Substitutions in a Minibinder Directed at an SF0329 Family Protein

The target was an SF0329 family protein from Macrococcus, and the sequence used may represent a single domain of it.

Target sequence: MRWTKRKQLIEDFIYDPLKNRISINRIVYRKSHDEEARMTITFDKQEIFTADNIQFALKSFELEKQGVGKEYQPFNCDDKKIDLFEKTIRDAAEAEGKYAVYHLEDFFDYFLLSVEEALQHSHVLIRAFAMLDKRLGKRRFSTLDISNEHKLVQQFYEIRKQSWESNA

Starting minibinder: MYPPEKLAYALEVIYHTRNLLGGHYKNASPEEKKIVDEILEKALKNPEKAEEIVKKEIEKLSPSLRGVFLDKVRRVVEA

Predicted structure:
Amino acid sequence: MRWTKRKQLIEDFIYDPLKNRISINRIVYRKSHDEEARMTITFDKQEIFTADNIQFALKSFELEKQGVGKEYQPFNCDDKKIDLFEKTIRDAAEAEGKYAVYHLEDFFDYFLLSVEEALQHSHVLIRAFAMLDKRLGKRRFSTLDISNEHKLVQQFYEIRKQSWESNA
Amino acid sequence: MYPPEKLAYALEVIYHTRNLLGGHYKNASPEEKKIVDEILEKALKNPEKAEEIVKKEIEKLSPSLRGVFLDKVRRVVEA
Repeated sequence: MRWTKRKQLIEDFIYDPLKNRISINRIVYRKSHDEEARMTITFDKQEIFTADNIQFALKSFELEKQGVGKEYQPFNCDDKKIDLFEKTIRDAAEAEGKYAVYHLEDFFDYFLLSVEEALQHSHVLIRAFAMLDKRLGKRRFSTLDISNEHKLVQQFYEIRKQSWESNA
Repeated sequence: MYPPEKLAYALEVIYHTRNLLGGHYKNASPEEKKIVDEILEKALKNPEKAEEIVKKEIEKLSPSLRGVFLDKVRRVVEA
């Protein structure tokens, strides 16, 4: 499936009052051999989410040099240690707002998820985008406790909350 | 190509984050993956010769993977 179709299917779930204010963007770097792209989500033309593989790799390398994940090294060809290391680095980078495009594969299939699956998903962007999903009604939204959730989820939650308050 | 320290830094970032090379690396043959890994290991062992090592060894890669490898080096250096 082409990106433009995926974009349309995902954006169709955006809560109607926000639909013309939220955009999912893929910005292709010219002259790359692999069509490298940066991914953004904008609200009123402001980037509220950005994924960039280079910036993520730089942050990941910085975190590793600071000792993040060192408890899993040396790996000794143990795939479980490698997975734990990568998860630890990724979680730390994402806590600082750095995201990789190659981690967004499940988000590109967001339109296959029920709202319940999205709300409980392991992927931080999927849970955040679920805050904007029209299938999440005001009553269920009011029961959500996001106080311990990821900062990205809290940000998207606030956008959704304000969309109802400005119409009050 | 680049100052030796900038090239070495970029190669080190790529070495620690192979996902940066994307599907061209992920779907490459075991032999081609080994060539990429050896380029990185050799160059990082001898940073003063890294440009020479990369220029010599990268010709062993398919045009697509060679292009992506050099793209990512450039992108890291320029970031």

All structures and binding effects described here were predicted by computation, and none was measured.

1. The binder with V76F was predicted to fall far short of the starting design, which served as the first template. Val76, in the binder's fifth helix, had rested against Ile54 of the target. With phenylalanine in its place, no reliable bound arrangement was obtained. A small branched side chain can sit closely against an isoleucine, and the much larger ring may have found too little room between the two helices. The substitution was discarded.

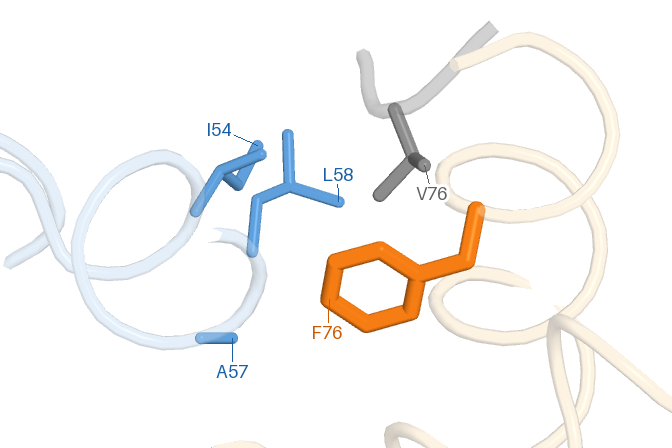
The V76F substitution beside target residues Ile54, Ala57 and Leu58, with the old side chain in gray, the new one in orange and the target's residues in blue. In every panel, a dashed line is a polar contact in that particular model; the text goes by what most predictions agree on, which may be fewer bonds.

2. According to the prediction, the D71Q mutant bound the target far worse than the template. Asp71, also in the binder's fifth helix, had lain against His33 in a target loop and formed hydrogen bonds to both its backbone and its side chain. It had also been close to the like charge of the target's Asp34. Glutamine removed that charge, yet the mutant could not be placed on the target with confidence. The hydrogen bonds of the short carboxylate were probably worth more than any repulsion cost, and Asp71 was retained.

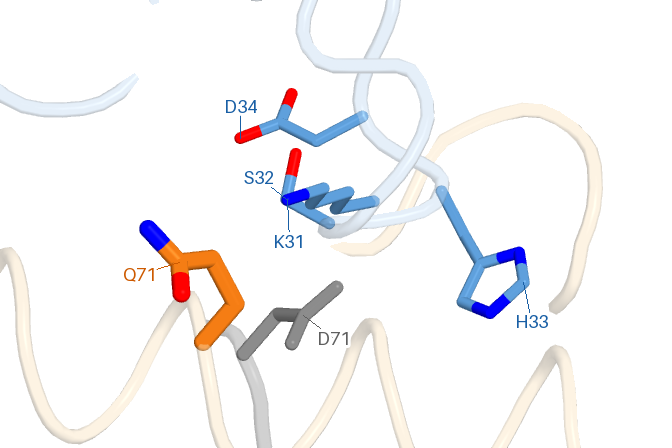
The D71Q substitution with target residues Lys31, Ser32, His33 and Asp34.

3. Under N19E/L20M, predicted binding was far worse. Both positions lie in the loop after the binder's first helix, where Asn19 had touched the target's Tyr102 and Leu20 had covered its Asn53, Ile54 and Ala57. The mutant yielded no dependable complex. Glutamate introduced a charge, while methionine replaced a compact, branched side chain with a longer and more flexible one. Either change could have been responsible, and neither was kept.

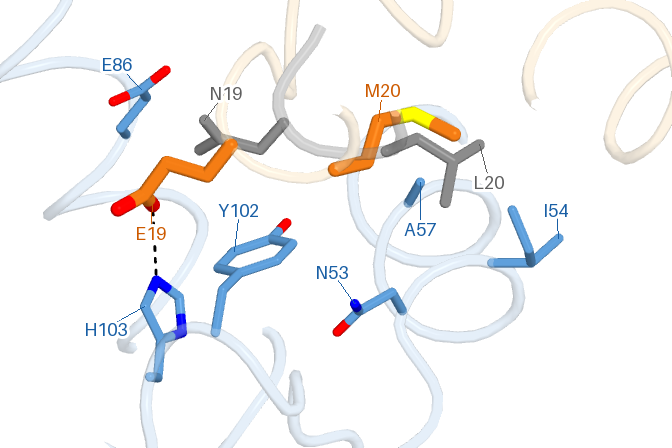
The N19E/L20M substitutions with target residues Asn53, Ile54, Ala57, Glu86, Tyr102 and His103.

4. The result for I58V was that predicted binding held about steady. Position 58 belongs to the binder's fourth helix, and neither isoleucine nor valine made a persistent contact with the target. The loss of one methyl group away from the interface appeared to matter little, and the template was left unchanged.

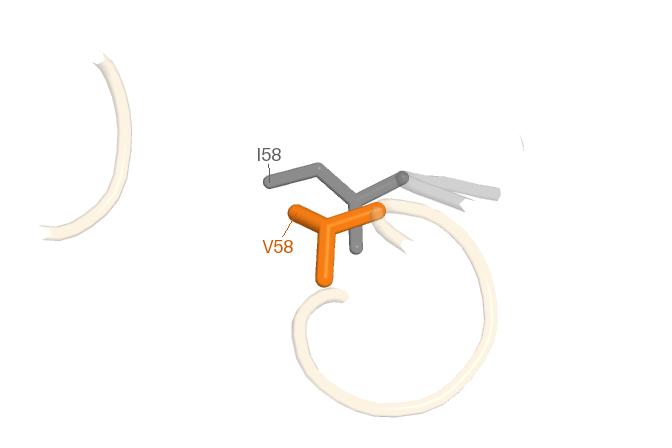
The I58V substitution, with no target residue near enough to be drawn.

5. For P30K/R75M, the model expected binding to rise. Position 30, in the binder's third helix, had no lasting contact with the target as either proline or lysine. Arg75, in the fifth helix, had lain against the target's Tyr29 and Ile54, with a hydrogen bond to Tyr29 and a salt bridge to Glu36. Met75 gave up both polar interactions but stayed against Tyr29 and Ile54 and also packed against Ser32 and Glu36. Nearby, the binder's Arg74 gained a hydrogen bond to the backbone of the target's Arg30, while its Val68 lost contact with His33. A flexible, uncharged side chain may have let the helix settle better against the target loop, although a contribution from Lys30 could not be excluded. Both substitutions entered the template.

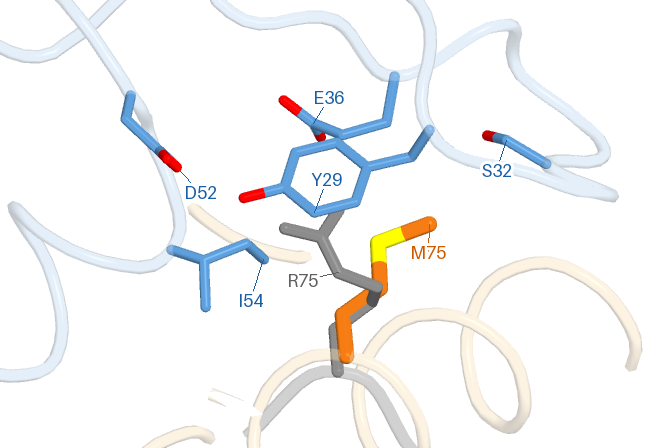
The R75M substitution with target residues Tyr29, Ser32, Glu36, Asp52 and Ile54.

6. The binder with V13F was predicted to perform far below the template. Val13, in the binder's first helix, had nestled among Ala57, Leu58 and Phe61 on a target helix. No credible binding mode emerged with phenylalanine. Although this patch is hydrophobic, valine seemed already to fill the available space, so that a ring would have pushed the helices apart. Val13 remained.

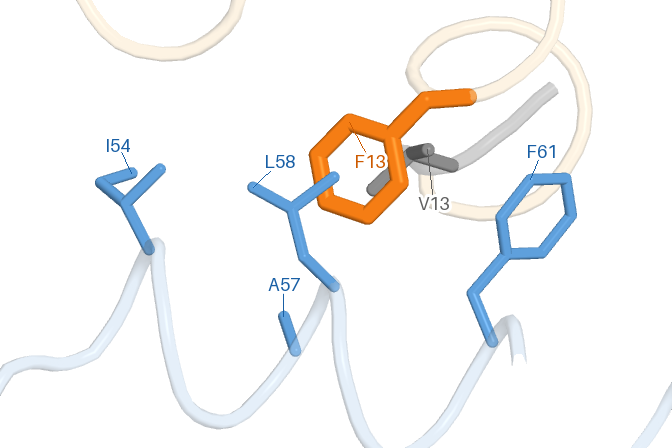
The V13F substitution with target residues Ile54, Ala57, Leu58 and Phe61.

7. According to the prediction, the D71N/R74K mutant bound much more weakly than the template. The binder's Asp71 had touched the target's Ser32 and His33 and hydrogen-bonded to the latter, whereas Asn71 held only a hydrogen bond to Asp34. The binder's Arg74 had bonded to the backbone of the target's Arg30 and Lys31, despite the nearby positive charge of Arg30, but Lys74 merely grazed Lys31. In addition, the binder's Met75 lost contact with Ser32 and its Val76 came against Ile54. Both substitutions were conservative, yet an amide cannot accept hydrogen bonds as a carboxylate does, and lysine lacks the broad donor group of arginine. The loss probably reflected a looser hold on the target loop, though it could not be divided between them. Both were rejected.

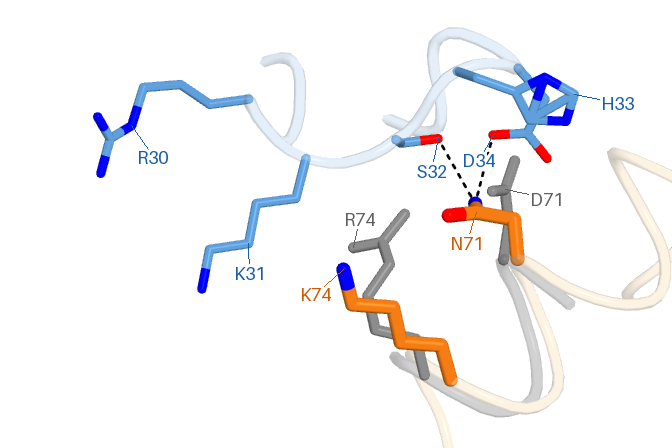
The D71N/R74K substitutions with target residues Arg30, Lys31, Ser32, His33 and Asp34.

8. Under Y9H, predicted binding was better. Tyr9, in the binder's first helix, had contacted the target's Leu58 and Phe61. The smaller histidine touched only Phe61, and the binder's Val13 also lost its contact with Leu58. These losses did not explain the improvement, although they suggested that contact with Leu58 was dispensable. His9 was carried forward.

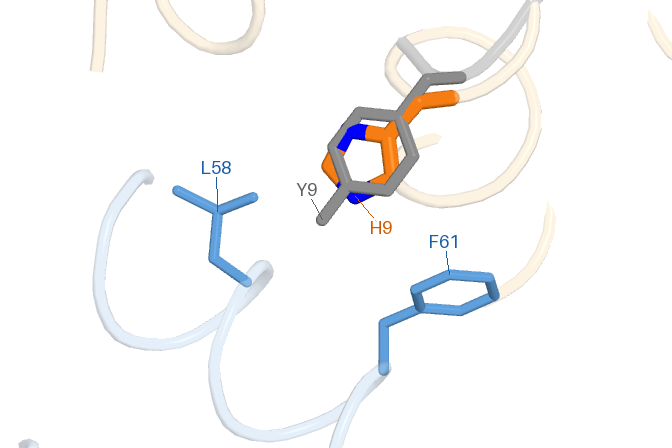
The Y9H substitution with target residues Leu58 and Phe61.

9. The finding for V13W was that predicted binding deteriorated sharply. In the template, the binder's Val13 sat against the target's Ala57 and Phe61, and with tryptophan the position of the binder became uncertain. Both aromatic replacements had now given the same result, which strengthened the inference that this site had room only for a small side chain. The template kept its valine.

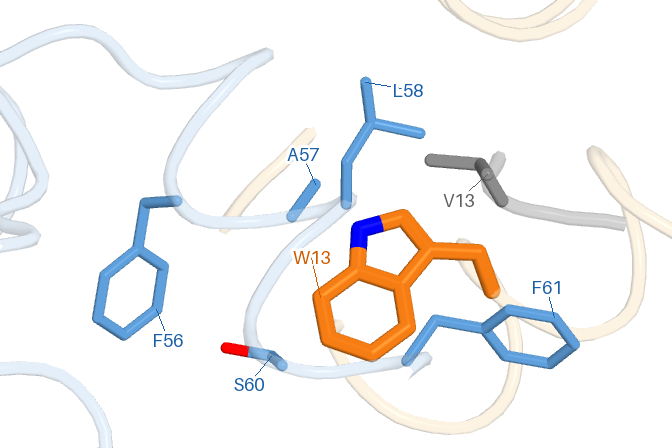
The V13W substitution with target residues Phe56, Ala57, Leu58, Ser60 and Phe61.

10. For D71V, the model expected binding to fall steeply. Valine still touched the target's His33 but could form neither of the hydrogen bonds made by Asp71, and it no longer reached Ser32. Elsewhere in the binder, Arg74 lost its bond to the backbone of the target's Arg30 and Met75 lost contact with Ser32, while Val76 gained contact with Ile54. As a single substitution, this mutant pointed to Asp71 as an anchor that also held its neighbours against the loop. That reading fitted the glutamine and asparagine mutants too, and the aspartate was again retained.

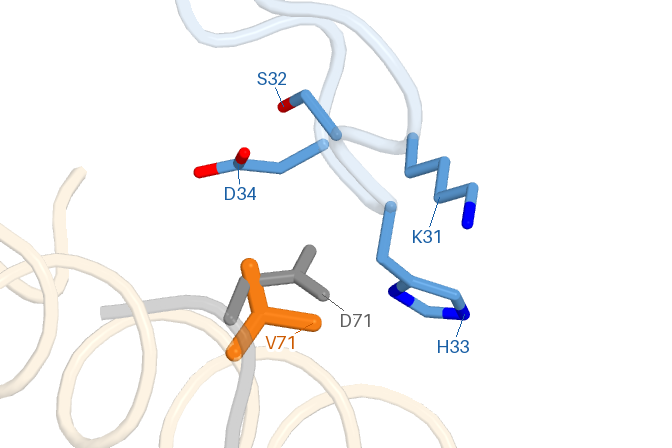
The D71V substitution with target residues Lys31, Ser32, His33 and Asp34.

11. The binder with T17Y/M75R was predicted to underperform the template. Thr17, in the loop after the binder's first helix, had touched only the target's Ala57. Tyr17 extended this contact to Ser60 and Phe61 and formed hydrogen bonds to the Ser60 backbone and to Glu64. Arg75 recovered its hydrogen bond to the target's Tyr29 and its salt bridge to Glu36, but no longer touched Ser32. The binder's Val68 and Val76 picked up contacts with His33 and Ile54, respectively, whereas its Arg74 lost the backbone bonds to both Arg30 and Lys31. The release of Arg74 may have outweighed the added interactions, but a cost from the bulky tyrosine was also possible. Neither substitution was adopted.

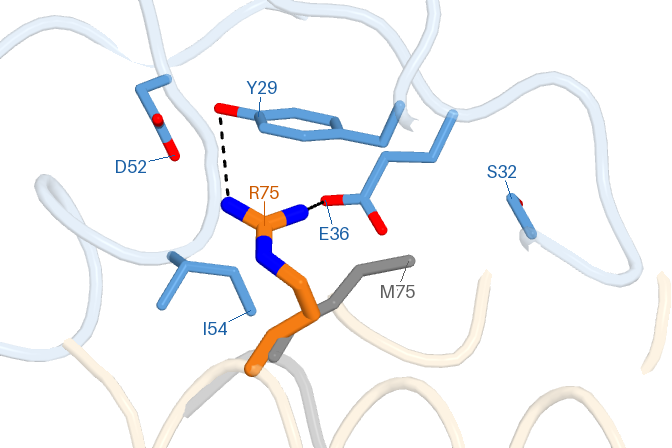
The M75R substitution with target residues Tyr29, Ser32, Glu36, Asp52 and Ile54.

12. According to the prediction, the T17Q mutant bound the target better than the template. Glutamine preserved the contact that threonine had made with the target's Ala57 and also reached Ser60, while the binder's His9 lost touch with Phe61. A longer, slender polar side chain plausibly suited these small target residues by covering more of their surface without the bulk of a ring. Gln17 was added to the template.

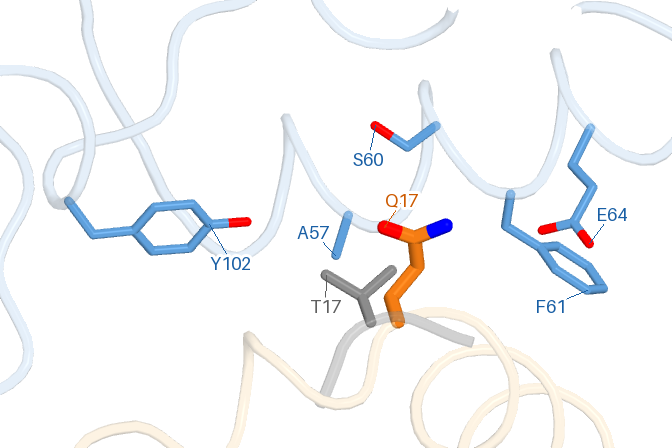
The T17Q substitution with target residues Ala57, Ser60, Phe61, Glu64 and Tyr102.

13. Under G67L, predicted binding was essentially unaffected. Gly67, in the binder's fifth helix, had only brushed the target's His33, and leucine lay against it more fully. The site accommodated the larger residue, but additional nonpolar contact with this histidine apparently offered little. Glycine was kept.

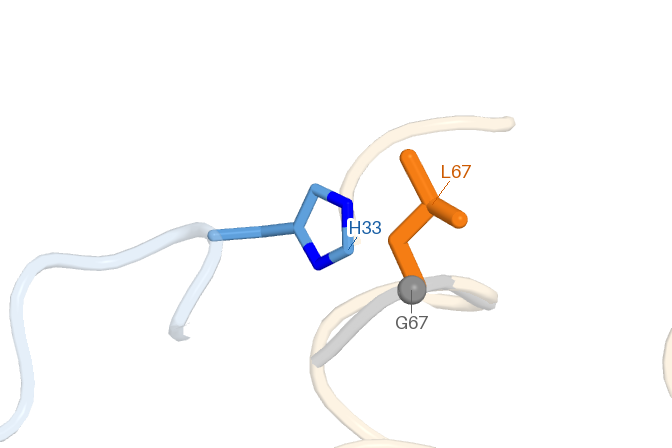
The G67L substitution with target residue His33.

14. The outcome for E12A was that predicted binding stayed about the same. Glu12, in the binder's first helix, had leaned on the target's Phe61, and alanine maintained the contact. The part of the side chain nearest the backbone therefore seemed sufficient, with little contribution from the carboxylate. The template was not altered.

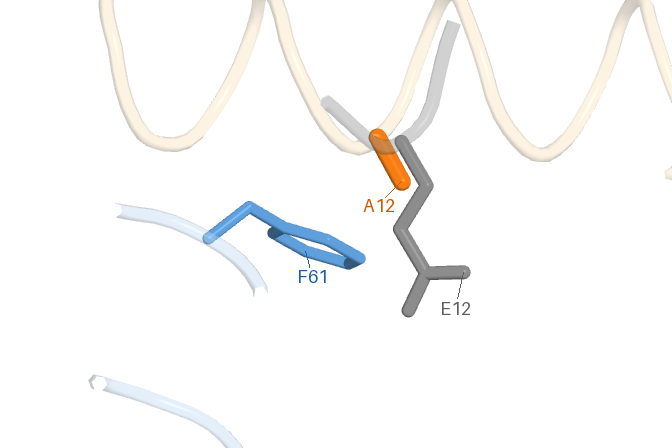
The E12A substitution with target residue Phe61.

15. For N19P/M75R, the model expected binding to fall. Proline at position 19 of the binder touched the target's Tyr102, as asparagine had. Arg75 lay against the target's Tyr29 and Ile54 but lost the contacts of methionine with Ser32 and Glu36, and this time formed no salt bridge. The binder's Asp71 lost contact with Ser32, and its Arg74 no longer bonded to the Arg30 backbone or lay near that residue's charge. Its Val68 and Val76 again met His33 and Ile54. Both returns to arginine had thus coincided with a weaker hold by Arg74, which suggested that methionine was the better fit. Position 75 was never changed alone, however, and proline may have strained the binder's loop. Both substitutions were discarded.

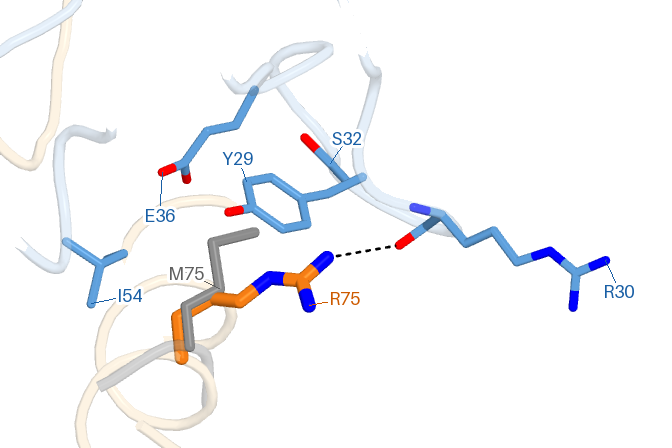
The M75R substitution with target residues Tyr29, Arg30, Ser32, Glu36 and Ile54.

The best design was the template established by mutant 12, carrying Y9H/T17Q/P30K/R75M. It was predicted to bind far better than the starting design, and its interface was modelled with confidence.

Final minibinder: MYPPEKLAHALEVIYHQRNLLGGHYKNASKEEKKIVDEILEKALKNPEKAEEIVKKEIEKLSPSLRGVFLDKVRMVVEA

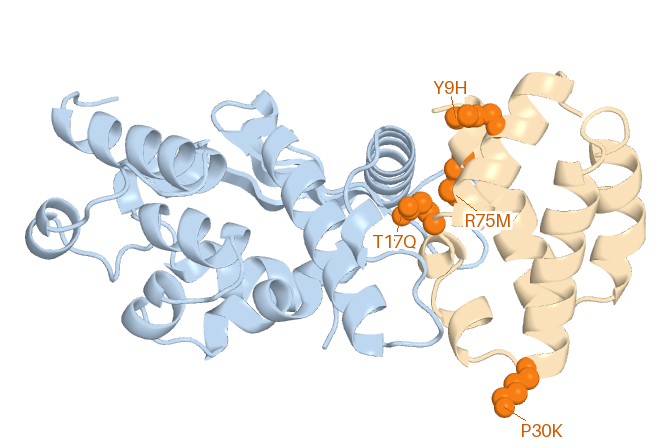
The whole final complex, with the target in pale blue, the binder in pale orange and the side chains that differ from the start as orange spheres.

Taken together, the predictions favored a binder that engaged two regions of the target. On the helix running from Asn53 to Glu64, they favored a small hydrophobic residue at binder position 13, against Ala57 and Phe61, and glutamine at position 17, reaching Ala57 and Ser60. The binder's Leu20 covered Asn53, Ile54 and Ala57, its His16 touched Phe61 and hydrogen-bonded to Glu64, and its Asn19 met Tyr102 nearby, although none of these three was tested alone. Histidine was preferred to tyrosine at position 9 for reasons the contacts did not reveal.

On the target loop from Tyr29 to Glu36, the predictions favored aspartate at binder position 71 for hydrogen bonding to His33. With less certainty, they favored arginine at position 74 for the backbone of Arg30 and Lys31, and methionine at position 75 against Tyr29, Ser32, Glu36 and the adjacent Ile54. The binder's Lys72 formed salt bridges with Asp34 and Glu36, and its Glu78 with Arg30, but neither was varied. Binder positions 12, 58 and 67 tolerated the substitutions tried. The changes most clearly disfavored were aromatic rings in place of Val13 or Val76 and neutral replacements for Asp71, even though that aspartate lay close to a like charge on the target.